# Nanobody design review: Coemansia dihydrodipicolinate synthase

Target sequence: MECIYHEQRSPQIRYKSWTKRELSKYTGSDNGPILIAVKGKVYDVSLGRGFYGTGCAYNVFAGRDASRLLATQSFDDGMTEAELDAPIDSLQDLTDEDLESLDAYVGLFTVKYQCVGDLIED

Starting nanobody (VHH): QVQLQESGGGLVQAGDSLRLSCTTSGSISSLLTVGWFRQAPGEEREFGASIPSDGIRMYADSVKGRFTISRDNAKNTVYLQMNSLKAEDTAVYYCAASRSSAGKYVGEYDYWGQGTQVTVSS

Predicted structure:
Amino acid sequence: MECIYHEQRSPQIRYKSWTKRELSKYTGSDNGPILIAVKGKVYDVSLGRGFYGTGCAYNVFAGRDASRLLATQSFDDGMTEAELDAPIDSLQDLTDEDLESLDAYVGLFTVKYQCVGDLIED
Amino acid sequence: QVQLQESGGGLVQAGDSLRLSCTTSGSISSLLTVGWFRQAPGEEREFGASIPSDGIRMYADSVKGRFTISRDNAKNTVYLQMNSLKAEDTAVYYCAASRSSAGKYVGEYDYWGQGTQVTVSS
């Protein structure tokens, strides 16, 4: 498997605070790093490029706060400028069922991917 | 070539449950994503649900909370459990598969079954 013996990603993606607009640059374009924010934490999901990479079905999550999509188990039409200009999604309208799903997927991300920081407001 | 065979369709009453099965030829492990689509008379094929080999199940808003997709790798079978069926769920249900990640778009799926009719009477 190509990823088993890769170096740690510390030299490429340092642990830091990320704004949504900074995060938006990490969509896997040009075979580059892929970052996704989930429930306030940012993950390097580059090992999951078969799902999140350019041209792949879950690329709509890449470079974004994917919390709502994960909670609702839904696809949307991708990142917009309005989304990038808005505050971080408060998720206050989600049902208890949606939040349970989100927490399960946080667990999945924590196990599979390196956390590389926190999502912050501009 | 991958061959898909749906089964379990039929005529039911509103409020009933029904479980569809999609059996694949060969090992299901070679199919990264399996999904269910449906087509009502005079309409385009509509996404229902998808299950990748590794992780995040996705659902159309119209079926979320009522339908559950699952897979049994030992039996090379994907299931669609349909609860609280409504007249609006009447359609031909198609199993579809891809060797790559696939989501809500028909064009992402390379292999298709012939479909099974589900009819929900009120």
């Amino acid at each position: 498997m190509e990823c088993i013996y890769h170096e740690q990603r510390s030299p490429q993606i340092r642990y830091k605070s990320w704004t949504k607009r900074e995060l938006s640059k990490y969509t896997g374009s040009d075979n580059g790093p892929i970052l996704i924010a989930v429930k306030g934490k940012v993950y390097d999901v580059s090992l999951g490029r078969g799902f999140y990479g350019t041209g792949c079905a879950y690329n709509v999550f890449a470079g974004r706060d994917a919390s709502r999509l994960l909670a609702t188990q839904s696809f949307d039409d991708g990142m917009t400028e309005a989304e990038l200009d808005a505050p971080i999604d408060s998720l206050q309208d989600l049902t208890d069922e949606d939040l349970e799903s989100l927490d399960a997927y946080v667990g999945l991300f924590t196990v599979k991917y390196q956390c590389v920081g926190d999502l912050i407001e501009d | 070539q991958v061959q898909l065979q749906e089964s379990g369709g039929g005529l039911v009453q509103a409020g009933d449950s029904l479980r569809l099965s999609c059996t694949t030829s060969g090992s299901i492990s070679s199919l990264l994503t399996v999904g269910w689509f449906r087509q009502a008379p005079g309409e385009e094929r509509e996404f229902g649900a998808s299950i990748p080999s590794d992780g995040i199940r996705m659902y159309a808003d119209s079926v979320k909370g009522r339908f559950t997709i699952s897979r049994d790798n030992a039996k090379n079978t994907v299931y669609l459990q349909m609860n609280s069926l409504k007249a609006e769920d009447t359609a031909v249900y198609y199993c579809a598969a891809s060797r790559s990640s696939a989501g809500k778009y028909v064009g992402e799926y390379d292999y298709w079954g012939q479909g099974t009719q589900v009819t929900v009477s009120s």

The target was dihydrodipicolinate synthase from Coemansia, possibly one domain of it. The site was largely helical and rich in aromatics, including target F51, Y58, F61, F75 and Y105, alongside charged K112 and D98. The starting nanobody engaged it mainly through CDR2.

Structures and outcomes alike were computed rather than measured, so every verdict on binding is a prediction from a modeled interface. Numbering runs sequentially along each chain, and residues belong to the binder unless marked as the target's. Each round mutated the parent, the best design up to that point.

## 1. I56->D

I56 in CDR2 lay against target Y58, L70 and Y105, with a backbone hydrogen bond to Y58. With I56->D, predicted affinity decreased sharply, and the parent was kept. No reliable pose emerged, probably because burying a carboxylate among hydrophobic side chains costs it its hydration.

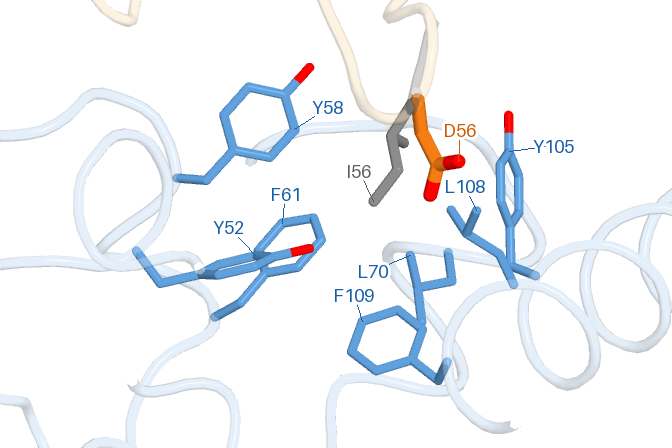
I56->D overlaid on the parent's pose, with the old side chain gray, the new one orange, and target residues including Y58, L70 and Y105 blue. The close-ups each come from a single predicted structure, whose polar contacts are dashed; the text goes by what most predictions agree on, which may be fewer bonds.

## 2. P52->A, Y59->Q

In CDR2, P52 touched target F51, while Y59 paired backbone to backbone with target Q73. Together the mutations were predicted to be roughly neutral and were not adopted.

Q59 kept the pairing, as a main-chain bond allows. A52 also reached target Y58 and D54 bonded to target Y52, but I56 lost its backbone bond, so gains and losses may have cancelled.

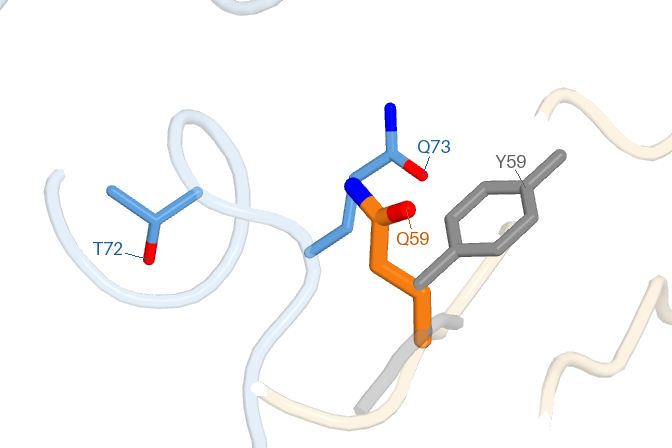
Y59->Q beside target T72 and Q73.

## 3. P52->N

The proline resting on target F51 became asparagine. Predicted affinity increased, making this the new parent.

N52 contacted target F51 and Y58 and hydrogen-bonded to the latter, although I56 lost its own bond there. A compact amide seemed to suit a tyrosine, which offers both a ring and a polar hydroxyl.

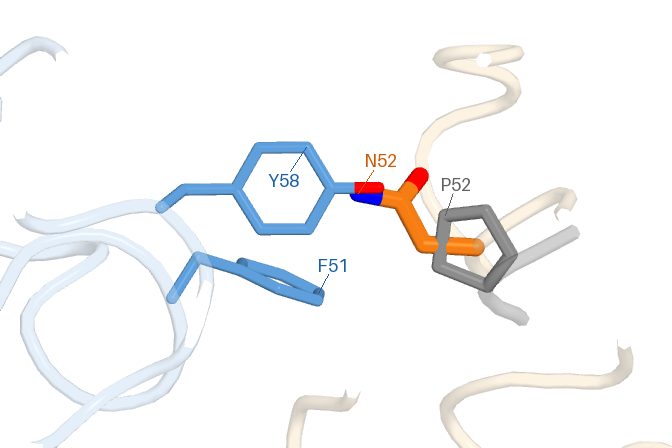
P52->N with target F51 and Y58.

## 4. R57->T, R99->T, S100->T, K104->Y

The backbone of R57 in CDR2 bonded to target Y105. In CDR3, K104 grazed target F75, while R99 and S100 had no persistent contacts. The set was predicted to be strongly deleterious and was dropped. Without a dependable pose, no single mutation could be blamed.

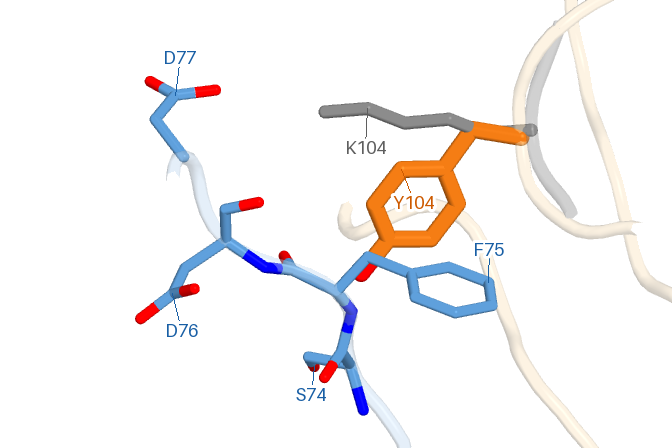
K104->Y overlaid on the parent's pose near target F75 and D77.

## 5. T33->I, D54->E

T33 in CDR1 had no stable partner, whereas D54 in CDR2 lay against target F51 and formed a salt bridge with target K112. The pair was predicted to be beneficial and was carried forward.

E54 kept those contacts and added hydrogen bonds to target Y52 and Y113, while I33 only brushed target Y58. Glutamate's extra reach was the likely explanation, though it was not tested alone.

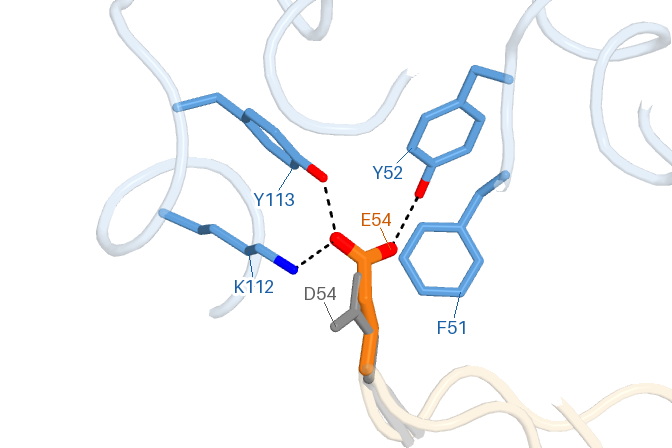
D54->E among target F51, Y52, K112 and Y113.

## 6. S101->F

S101 in CDR3 sat against target C3 and C56 and bonded to the backbone of target A57. Phenylalanine brought a large decrease in predicted affinity, so serine stayed. The complex could not be modeled reliably; the ring probably crowded the site while removing a useful hydroxyl.

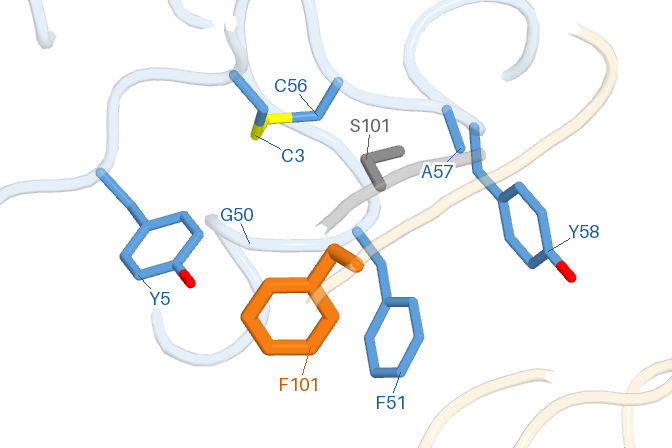
S101->F near target C3, F51, C56 and A57.

## 7. I33->T, E54->D, R99->T, G107->D

I33 skimmed target Y58, and E54 bonded to target Y52, K112 and Y113. R99 and G107 in CDR3 made no lasting contact. Predicted affinity decreased, and the parent stood.

D54 held the salt bridge and the bond to target Y113 but missed target Y52, consistent with its shorter reach. The other new residues found no steady partners.

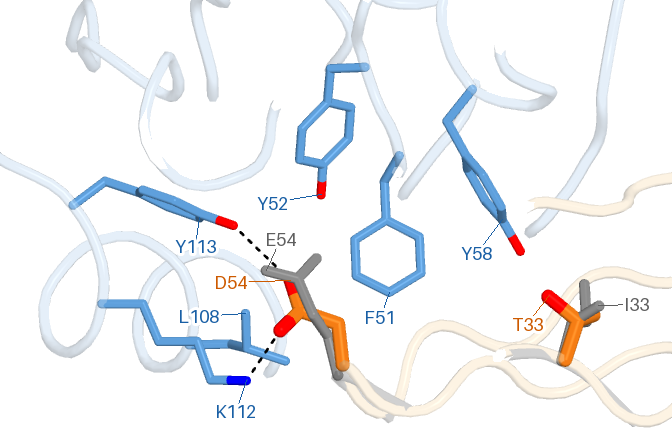
E54->D and I33->T with target Y52, Y58, K112 and Y113.

## 8. S101->T, G103->R, K104->Y, Y105->D

Within CDR3, S101 bonded to the backbone of target A57, G103 and K104 had only glancing contacts around target F75, and binder Y105 had no steady ones. This combination increased predicted affinity and became the parent.

T101 kept the bond and leaned on target F51 and A57. R103 lay against target A57 and F75, and Y104 both contacted that phenylalanine and bonded to its backbone. D105 stayed unengaged, while framework K64 regained a salt bridge with target D98. Fuller coverage of target F75 plausibly helped, but the contributions could not be separated.

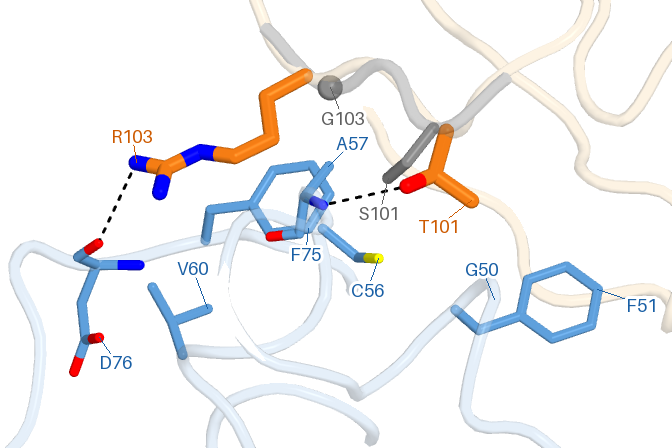
S101->T and G103->R beside target F51, A57 and F75.

## 9. N52->R, G55->D, Y104->R

N52 bonded to target Y58, G55 in CDR2 lightly touched target Y105 and L108, and Y104 held target F75. Predicted affinity decreased steeply, and the variant was discarded. No convincing pose formed, perhaps because the new charges faced a largely hydrophobic surface.

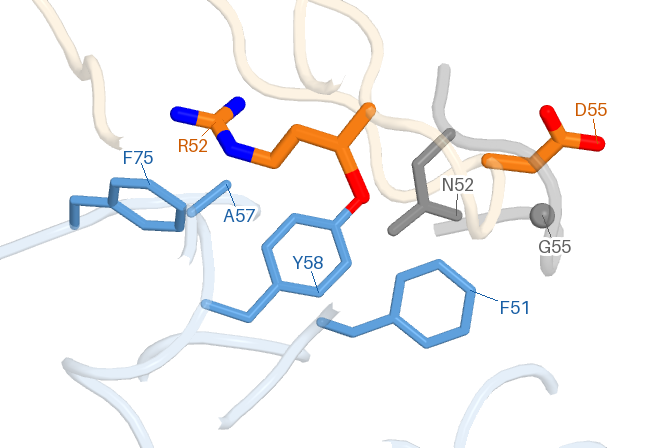
N52->R and G55->D with target F51, Y58 and F75.

## 10. S53->Y, G55->D, T101->S, R103->H

In CDR2, S53 brushed target F51, and G55 target Y105 and L108. T101 and R103 both rested on target A57. These mutations were predicted to be highly deleterious, leaving the parent in place. The pose was uncertain and the cause unresolved, although G55->D was shared with round 9.

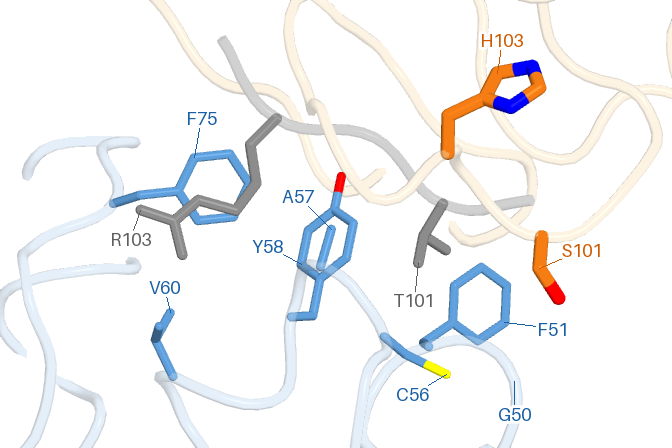
T101->S and R103->H overlaid on the parent's pose near target F51, A57 and F75.

## 11. N52->W

N52, which contacted target F51 and bonded to target Y58, became tryptophan. A large decrease in predicted affinity followed, and asparagine was retained.

W52 preserved those interactions and even reached target Y52, so the contacts did not explain the loss. Accommodating the bulky indole may have strained the interface.

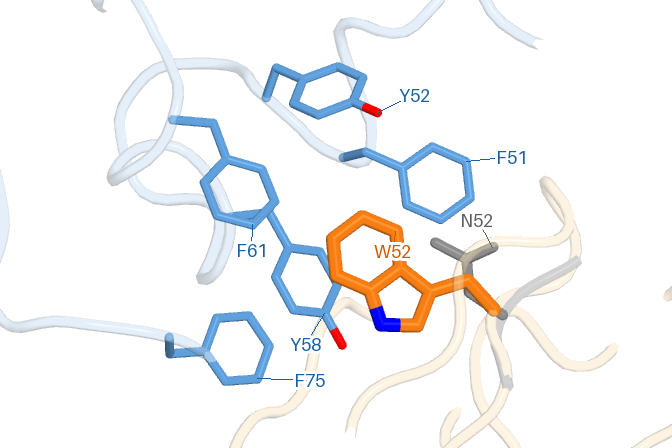
N52->W among target F51, Y52 and Y58.

## 12. N52->Y, A102->L

N52 sat against target F51 and Y58, while A102 in CDR3 scarcely met target A57. The pair was predicted to be severely deleterious and was set aside. It gave no trustworthy pose. Excess bulk at binder position 52 would fit round 11, though leucine may have contributed.

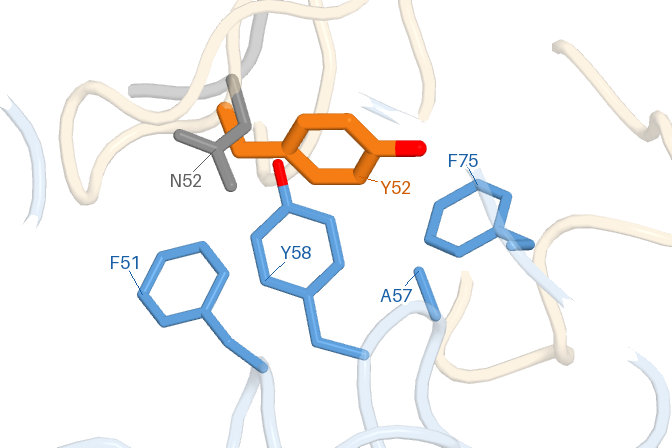
N52->Y near target F51, A57, Y58 and F75.

## 13. E54->D, T101->S, R103->G, Y104->K

E54 bonded to target Y52, K112 and Y113, and the CDR3 residues covered target F51, A57 and F75. Restoring the starting residues decreased predicted affinity greatly, so the parent remained.

D54 fell short of target Y52, G103 and K104 hardly touched target F75, and K64 lost its salt bridge. Loosening both loops at once probably accounted for the size of the drop.

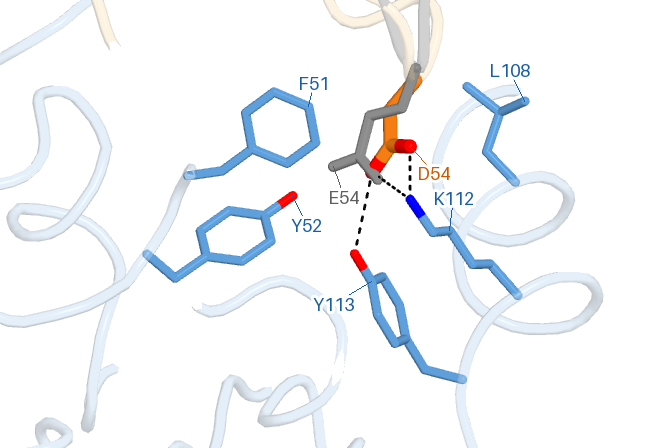
E54->D with target F51, Y52, K112 and Y113.

## 14. L32->K, R99->T, G107->K

L32 in CDR1 grazed target G50 and F51; R99 and G107 had no regular partners. The mutations were predicted to be beneficial, and this variant took over as parent.

K32 settled against target G50, and R103 gained a hydrogen bond to the backbone of target A57. T99 and K107 made no steady contact, so any effect of theirs was presumably indirect, perhaps through CDR3 shape.

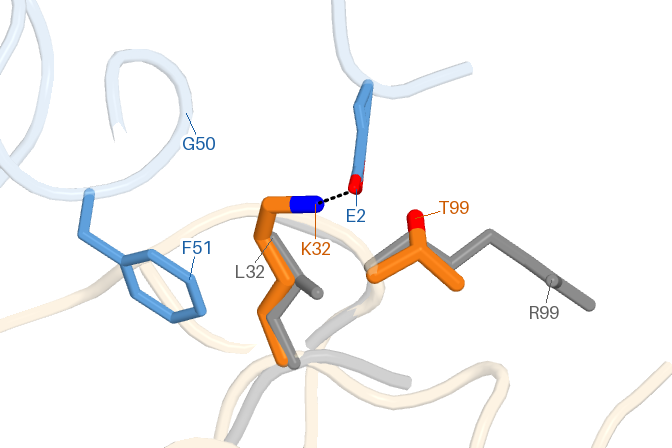
L32->K and R99->T with target E2, G50 and F51.

## 15. E54->D, R103->H

E54 engaged target F51, Y52, K112 and Y113, while R103 spanned target A57 and F75. Predicted affinity decreased substantially, and neither mutation was kept.

D54 lost target Y52, and H103 lost target F75. Neither H103 nor T101 bonded to target A57, and the K64 salt bridge disappeared. Both replacements appeared too short, though their shares of the loss were unknown.

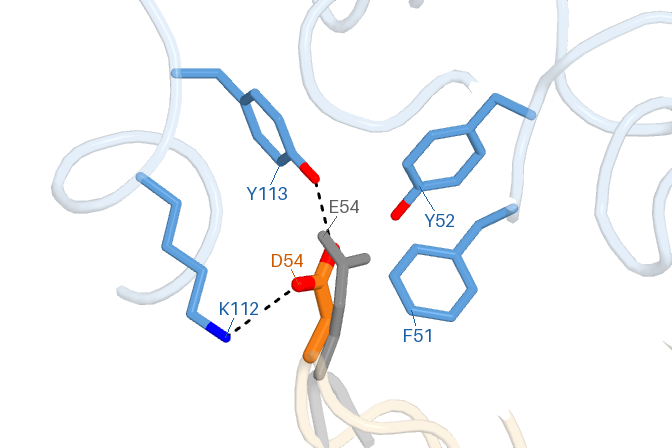
E54->D beside target Y52, K112 and Y113.

## 16. E54->W, G55->V

E54 supplied the salt bridge to target K112 and bonds to nearby tyrosines, and G55 skimmed target Y105 and L108. The pair was predicted to be strongly deleterious and was rejected. No reliable pose resulted. Tryptophan removed the carboxylate, and valine may have restricted a backbone that needed glycine's flexibility.

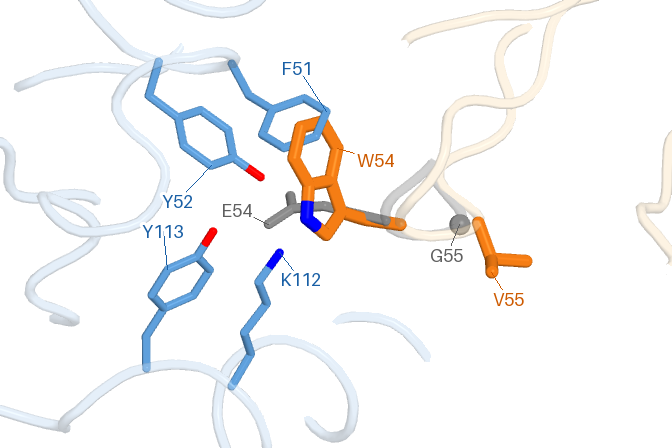
E54->W and G55->V overlaid on the parent's pose near target Y52, K112 and Y113.

## 17. N52->Y, S53->A, Y59->L, T101->R

N52 and T101 both contacted target F51 and Y58, S53 brushed target F51, and Y59 paired with target Q73. Predicted affinity decreased by a wide margin, and the parent was retained. The binder could not be placed with confidence. Bulk at binder positions 52 and 101 was a likely cause, given rounds 6 and 11.

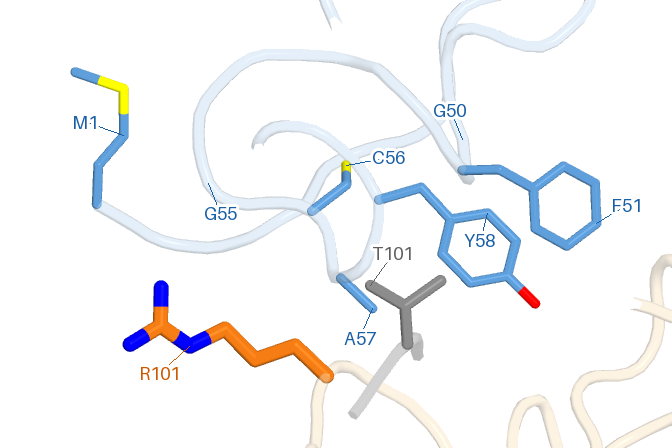
T101->R near target G50, F51, A57 and Y58.

## The resulting design and what the target favors

The best design came from round 14, with predicted affinity far above the start and a confidently modeled interface. It carried L32->K, T33->I, P52->N, D54->E, R99->T, S101->T, G103->R, K104->Y, Y105->D and G107->K.

Final sequence: QVQLQESGGGLVQAGDSLRLSCTTSGSISSLKIVGWFRQAPGEEREFGASINSEGIRMYADSVKGRFTISRDNAKNTVYLQMNSLKAEDTAVYYCAASTSTARYDVKEYDYWGQGTQVTVSS

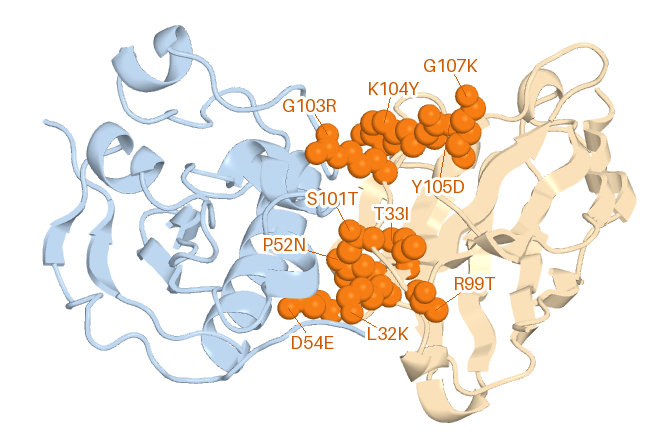
The final complex, with the target pale blue, the binder pale orange, and side chains that differ from the start as orange spheres.

The predictions favored a hydrophobic CDR2 core, with I56 against target Y58, L70, Y105 and F109. M58, never varied, also covered target Y58, along with F61 and F75. Beside this core they favored a compact hydrogen-bonding residue, N52, and an acid long enough to reach target Y52 as well as K112 and Y113, supplied by E54. Backbone bonds from R57 and Y59 and the K64 salt bridge completed this face.

In CDR3, the favored combination was small, polar T101 at target A57, with long R103 and aromatic Y104 covering target F75.

The predictions argued most directly against an acid at binder position 56 and large aromatics at 52 or 101. Shortening E54 or R103 and replacing G55 also looked unfavorable, although that evidence came only from combined mutations.